# Editing a minibinder against an SRPBCC domain-containing protein

The target is an SRPBCC domain-containing protein.

Target sequence: MRYKLYREQQLTCDMDTAWAFFSSPMNLSEITPKDMGFVVTSDCDQQEIFEGMIIDYLVSPILRFPLKWKTKITQVEKNKSFTDFQLKGPYAYWNHFHEFIPNENGVLMKDRVDYELPLGILGTIAHGIFVKRKLERIFDYRHQVLEKLFNQTQN

Starting binder sequence: GEEEREERRKKYEKDLAAFQAFLRYLNAVIRYYEKNGPLEYGMPTLKDAKLMRRITKFFIRLAKRLLAQ

Backbone model:
């Protein structure tokens, strides 16, 4: 079964600032909770994303056997959008479309995630019990951090 | 037919292996939380991980019975 998650957030900044932040894979770990977060483990220091770029993560929690997640940047349109797609990891399918739309208040950021869980019916049950709530909490945390980084100092 | 039955059997074997791997993950989460306490943003929670462990064990038993027939 394919699930969807959609989030919007208005950022009070210009497009160059928004794009510079989100097109750097290292900044992704800054906006994710450390106890659920993604630690970038591939060598992408100071790199901007490009089509075909492979990014490796270690996905917490802080466990004896942390999960590895490998993604590919499958689409980049500078100052407009990019997409990351799971090559190997905890989902059966993961596609995350990031969109940035300039407006009179700054940049409207949109996140559109399509995902599937492994394990058939057990995955469906896990989604209902905790996986949906896990993803919502990750994006809620991301929202809170981005409010502080981009919106708090201009009001 | 026979081909459909063999395909279902192969599916149950894959499911069993995947369920067993998921059970190991759940046990690791539970052990971590019981030793170190819960994480603020940790998911699954201890309660959810224990519930999922019971459900996963049920499906493992079911898969084993179906494969034993």

Every structure and every change in binding described here is predicted by computation, and none is measured.

## Trial 1: F22M+V29T

The F22M+V29T variant is predicted to bind the target less well than the starting design, our first running best. In the binder's first helix, Met22 still meets target Leu119 and Leu122, as Phe22 does, and Thr29 picks up target Ile62. Binder Phe19, however, loses target Leu119. A flexible methionine may support this hydrophobic cluster less well than a ring.

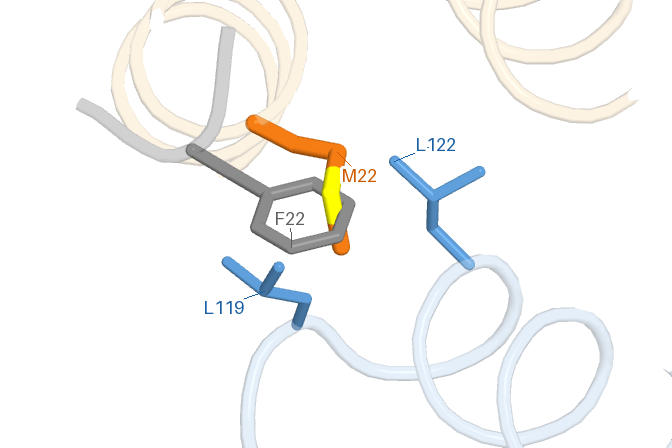
F22M beside target Leu119 and Leu122, with the old side chain gray, the new one orange and the target's residues blue. These views use one predicted model apiece and draw its polar contacts as dashes; the text counts only contacts that most of the models share.

## Trial 2: G42D+M43E+P44I

With G42D+M43E+P44I, the binder is predicted to hold the target less firmly. In the binder's loop, Asp42 finds no stable partner, Glu43 reaches target Arg137 as well as Lys134, and Ile44 reaches target Ile62 as well as Phe130. Meanwhile binder Phe22, Tyr32 and Leu39 lose target Leu122, Ile62 and Asp35, respectively. The local gains seem to come at the expense of the wider fit.

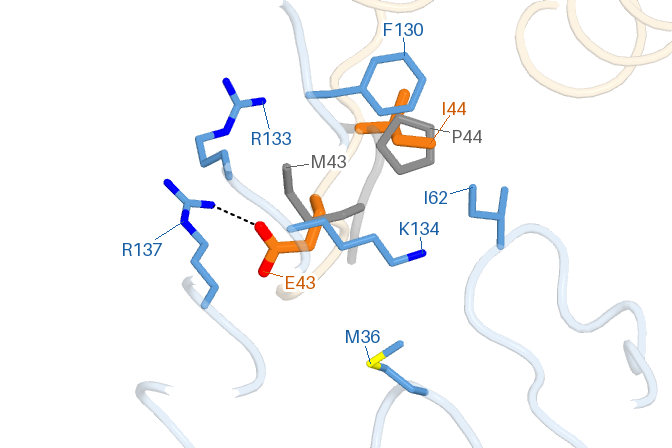
M43E and P44I among target Ile62, Phe130, Lys134 and Arg137.

## Trial 3: M43F

For M43F, predicted binding is essentially unchanged relative to the running best. Met43 in the binder's loop rests against target Lys134, whereas phenylalanine also spreads over target Phe130, Arg133 and Arg137. Touching more of the target brings no evident benefit here, and Met43 stays.

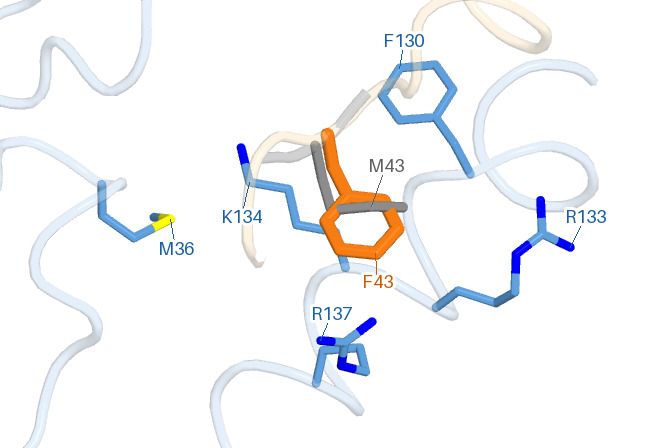
M43F with target Met36, Phe130, Arg133, Lys134 and Arg137.

## Trial 4: I55M

Binding is modelled for I55M, which hurts it badly. Ile55, in the binder's second helix, sits against target Ile125. The variant cannot be placed reliably on the target, so there are no new contacts to read. Since both side chains are hydrophobic, I suspect shape matters: a compact, branched isoleucine may fit against the target helix where a longer, floppier methionine does not.

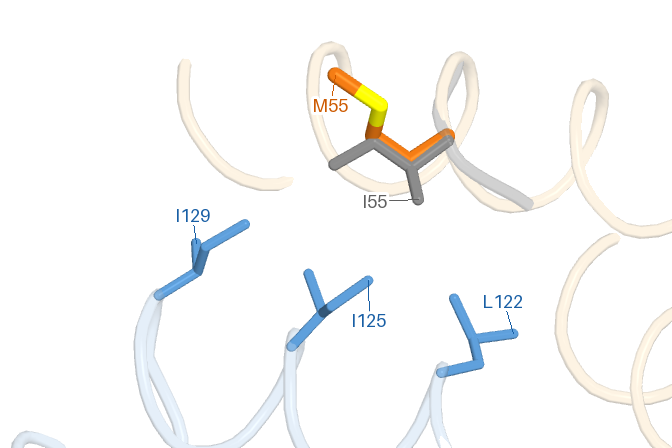
I55M laid onto the earlier design's pose, near target Leu122, Ile125 and Ile129.

## Trial 5: Y41V+L51V

The Y41V+L51V variant is expected to bind the target worse. Binder Tyr41 lies against target Pro33, Arg137 and Tyr141 and makes a backbone hydrogen bond with Asp35. Val41 only touches that aspartate, and binder Glu40 loses its own hydrogen bond to it. In the second helix, the shortened Val51 hardly reaches target Ile129. Both valines look too small, though their costs cannot be separated.

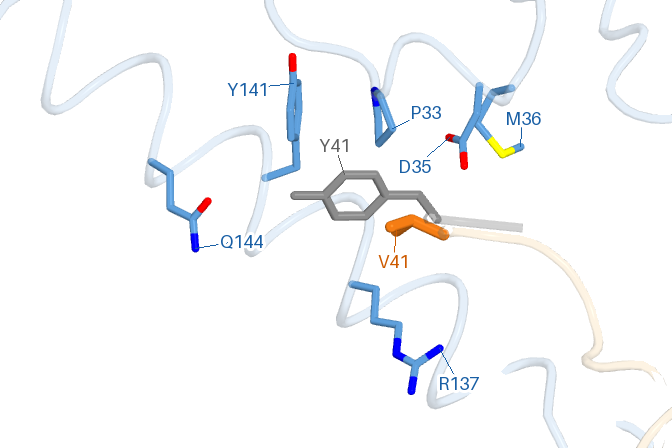
Y41V with target Pro33, Asp35, Arg137 and Tyr141.

## Trial 6: F22M

With F22M alone, the modelled binder holds the target less firmly. Binder Phe22 lies across target Leu119 and Leu122, and this time the methionine variant yields no trustworthy arrangement. The edit is therefore harmful without V29T, which supports the idea that these leucines prefer a broad, rigid ring.

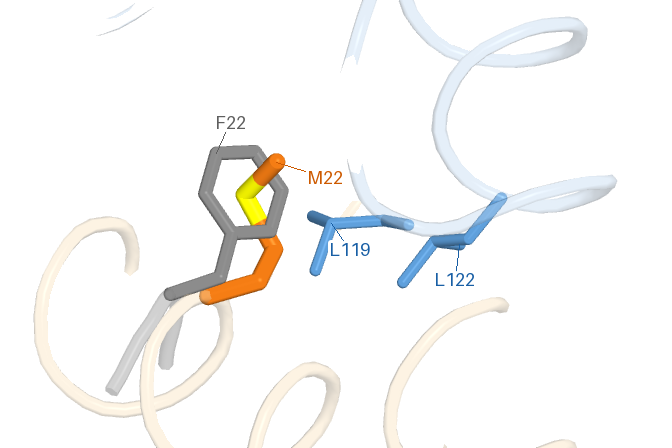
F22M next to target Leu119 and Leu122.

## Trial 7: A18Q+Y25E+P44V

For A18Q+Y25E+P44V, the prediction is weaker binding than the running best. Binder Gln18 and Glu25 establish contacts with target Leu119 and Leu63, respectively, and Val44 keeps the proline's contact with target Phe130. Binder Phe22 loses target Leu122. Pressing polar groups against leucines probably strips away water without offering hydrogen bonds in return, although no one edit can be blamed.

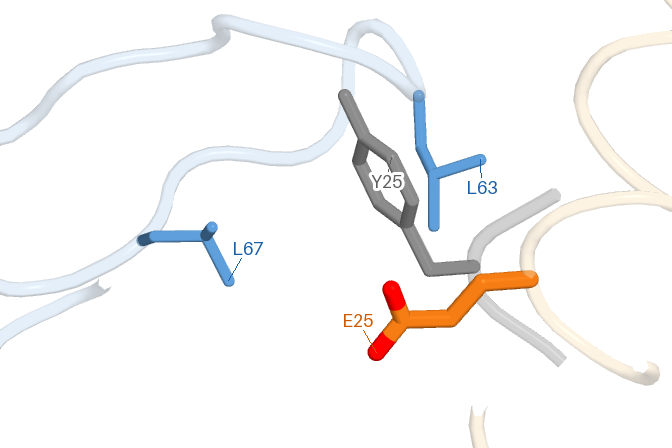
Y25E near target Leu63 and Leu67.

## Trial 8: F19Y+P44M

Binding is computed for F19Y+P44M, which helps it. Binder Tyr19 keeps the phenylalanine's partners, target Leu119 and Leu122, and Met44 takes over from proline against target Phe130. Binder Val29 also gains target Ile62. Releasing the proline's backbone constraint might let the loop settle better, but these similar contacts do not say which edit matters. Both are carried forward in the new running best.

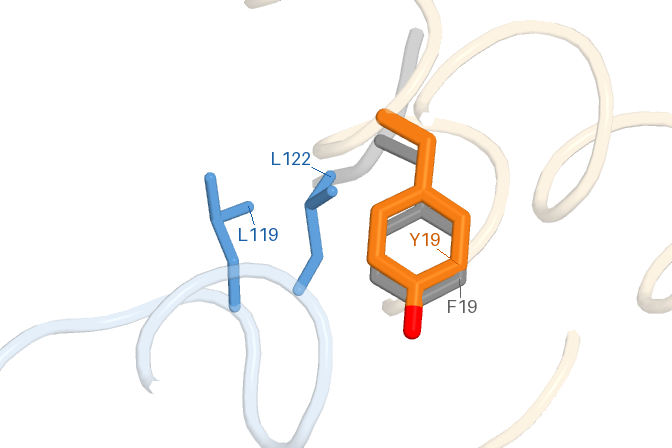
F19Y beside target Leu119 and Leu122.

## Trial 9: A18F+M44I

The A18F+M44I variant is predicted to bind far worse, and its position on the target is uncertain. In the running best, binder Ala18 just grazes target Leu119, while Met44 leans on target Phe130. A ring at position 18 could crowd the first helix's contact, or branching at 44 could strain the loop.

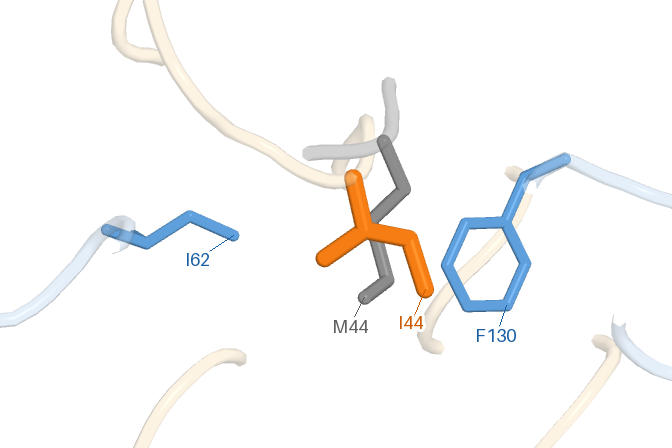
M44I with target Ile62 and Phe130.

## Trial 10: L39Y+M43L+T56L

With L39Y+M43L+T56L, the binder is expected to hold the target much less firmly. Before the edits, binder Leu39, Met43 and Thr56 touch target Asp35, Phe130 and Leu122, respectively; afterwards no dependable complex emerges. Positions 39 and 56 both grow, so crowding is plausible, especially around target Leu122, which already has several binder neighbours.

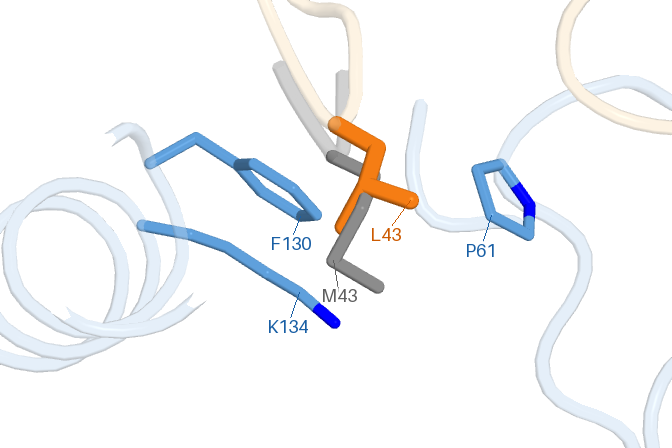
M43L among target Pro61, Phe130 and Lys134.

## Trial 11: M44I+D48E

For M44I+D48E, computed binding is about level with the running best, and the pair is not kept. Binder Ile44 retains target Phe130. Glu48, in the second helix, preserves the aspartate's salt bridge to target Arg133 and its packing against Ile129 and Phe130. Elsewhere, binder Met43 gains target Pro61 while binder Tyr41 loses target Arg137. Ile44 is tolerable in this company, which casts suspicion on A18F in trial 9.

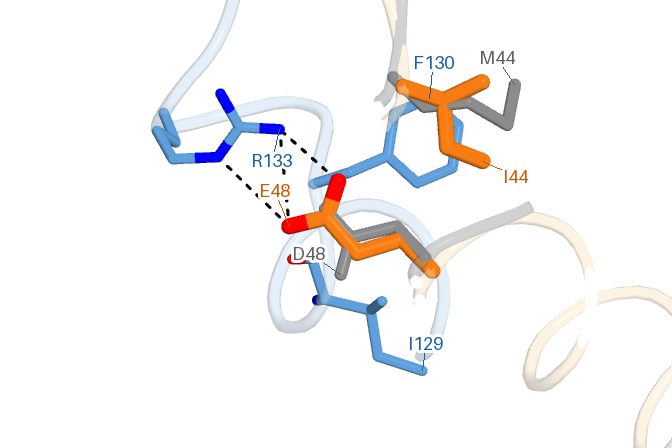
D48E and M44I with target Ile129, Phe130 and Arg133.

## Trial 12: E40D+M43S

Binding is modelled for E40D+M43S, which hurts it. Binder Glu40 makes backbone hydrogen bonds with target Asp35 and Arg137, but Asp40, despite having the same charge, keeps neither. Ser43 gives up the methionine's contact with target Phe130 and only brushes Lys134, and binder Leu39 comes off target Asp35. The shorter side chains may leave the loop in a less suitable conformation.

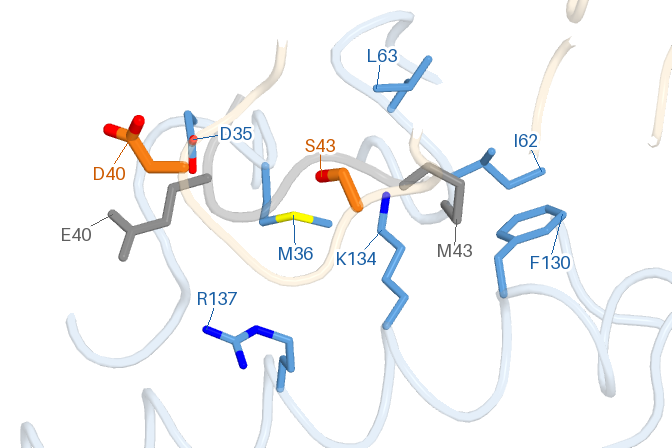
M43S and E40D near target Asp35, Phe130, Lys134 and Arg137.

## Trial 13: Y32L+E40W+M52L

The Y32L+E40W+M52L variant binds far worse in the prediction, with no reliable placement. The edits reach all three parts of the binder: Tyr32 in the first helix covers target Ile62, Glu40 hydrogen-bonds from the loop, and Met52 in the second helix nestles among target Leu122, Ala126, Ile129 and Phe130. Leucine may lack the reach of that methionine, but any of the three edits could be responsible.

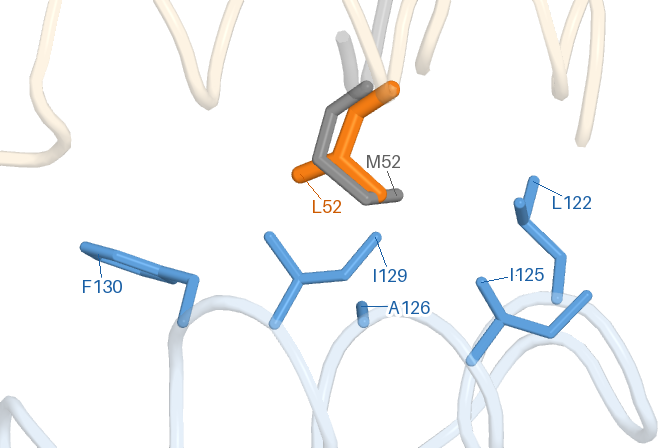
M52L among target Leu122, Ile125, Ala126, Ile129 and Phe130.

## Trial 14: F22V+G42W

With F22V+G42W, the binder's predicted hold is much weaker, and no convincing bound structure is found. Valine removes the binder ring that covers target Leu119 and Leu122. Tryptophan replaces binder Gly42, whose backbone hydrogen-bonds to target Lys134 in the running best. I would guess that one edit leaves a gap and the other obstructs the loop's close approach.

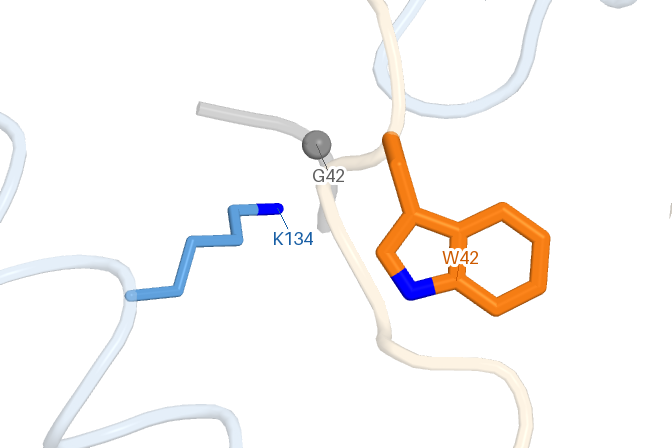
G42W beside target Lys134.

## Trial 15: M43I+D48E+A63T

For M43I+D48E+A63T, predicted binding improves relative to the running best. Binder Ile43 rests on target Pro61, where Met43 rests on Phe130. Glu48 maintains the salt bridge to target Arg133 and the contacts with Ile129 and Phe130, while binder position 63 has no lasting contact before or after. Hydrophobic packing on the proline is an attractive explanation, but it is not tested alone. All three edits are carried forward.

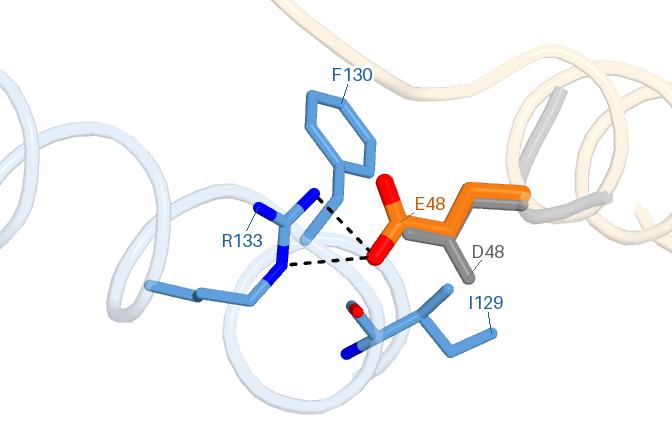
D48E with target Ile129, Phe130 and Arg133.

## Trial 16: Y19I+V29A+I43F

Binding is computed for Y19I+V29A+I43F, which hurts it severely. Binder Ile19 keeps target Leu122 but loses Leu119, and Ala29 settles against target Ile62, which Val29 now only skims. Phe43 extends beyond target Pro61 to Met36, Phe130, Lys134 and Ile138. Yet binder Tyr41 and Gly42 both lose backbone hydrogen bonds to target Lys134, and Tyr41 leaves target Arg137. The ring may displace this version of the loop, but it is harmless in trial 3, so the lost aromatic at 19 is also suspect.

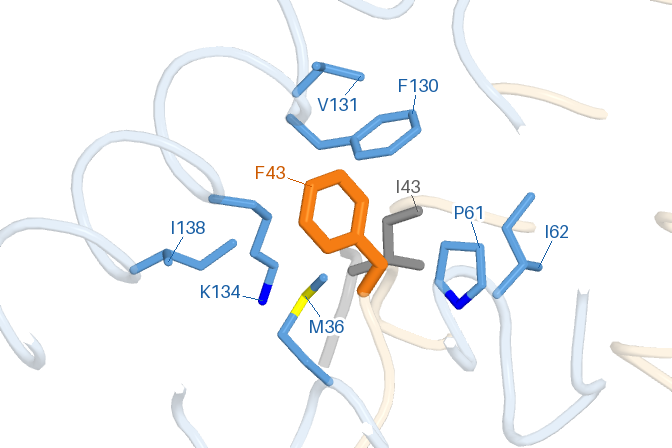
I43F among target Met36, Pro61, Phe130, Lys134 and Ile138.

## Trial 17: K47A

The K47A variant is predicted to bind the target about equally well. Neither lysine nor alanine at this position in the binder's second helix makes a persistent contact, so the charge appears dispensable for the interface. The running best keeps Lys47.

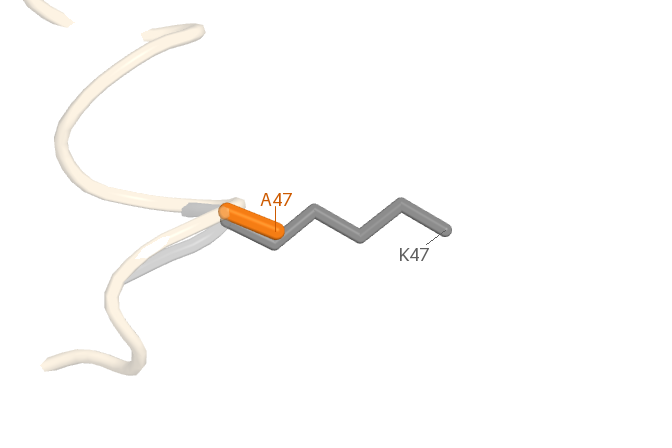
K47A, with no target residue close enough to be drawn.

## Trial 18: Y25F

With Y25F, the binder is predicted to hold the target more firmly. In the running best, Tyr25 of the binder's first helix touches target Phe65, whereas Phe25 lies against target Pro61. Only a hydroxyl is removed, which probably lets the ring sit on this nonpolar target loop without burying a polar group. The edit is kept.

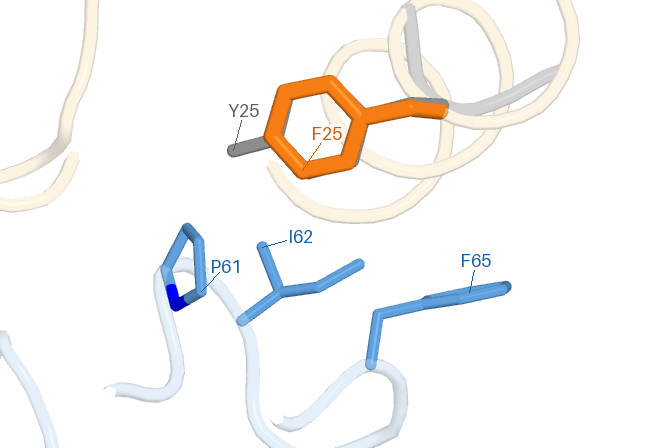
Y25F with target Pro61, Ile62 and Phe65.

## The final design and what the target wants

The best design overall carries F19Y+Y25F+M43I+P44M+D48E+A63T. It is predicted to bind far better than the starting design, and its interface is modelled with confidence.

Final binder sequence: GEEEREERRKKYEKDLAAYQAFLRFLNAVIRYYEKNGPLEYGIMTLKEAKLMRRITKFFIRLTKRLLAQ

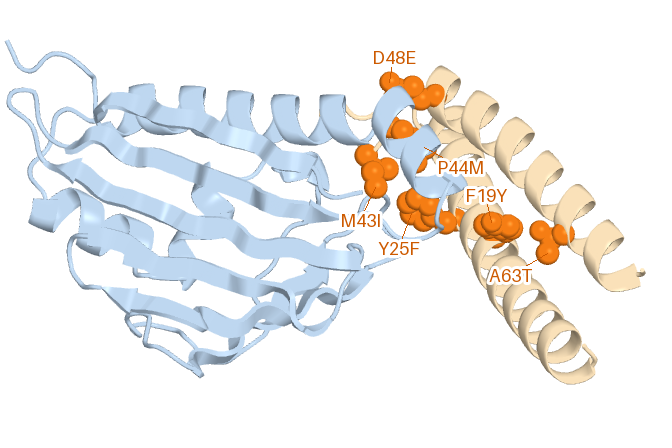
The whole final complex, with the target pale blue, the binder pale orange and the side chains that differ from the start as orange spheres.

The predictions favor well-fitted hydrophobic cover for the target from Leu119 to Phe130. The binder's first helix supplies aromatic rings, Tyr19 and Phe22, over target Leu119 and Leu122. Its second helix places Met52 among target Leu122, Ala126, Ile129 and Phe130, and the branched Ile55 on target Ile125, with binder Leu51, Thr56 and Phe59 completing the surface. Single edits support Phe22 and Ile55 most directly, since methionine is a poorer substitute for each.

Along the target loop from Pro61 to Phe65, the models favor nonpolar packing: binder Phe25 and Ile43 on Pro61, Tyr32 on Ile62, and Ala28 on Phe65. Binder Arg31 sits near target Arg64, a possible repulsion that remains untested.

In the binder's own loop, they favor keeping Glu40, Tyr41 and Gly42, with their backbone hydrogen bonds to target Asp35, Arg137 and Lys134 and the tyrosine against target Pro33 and Tyr141. Just beyond, a hydrophobic binder residue at 44 covers target Phe130, and an acid at 48 pairs with target Arg133.

The predictions argue against shrinking the aromatics at binder positions 19, 22 and 41. With less certainty, because the edits come in groups, they also argue against replacing Gly42 or putting polar side chains at 25 and 43. Extra contacts alone are a poor guide: variants that gain them while giving up established packing or backbone hydrogen bonds are generally predicted to bind less well.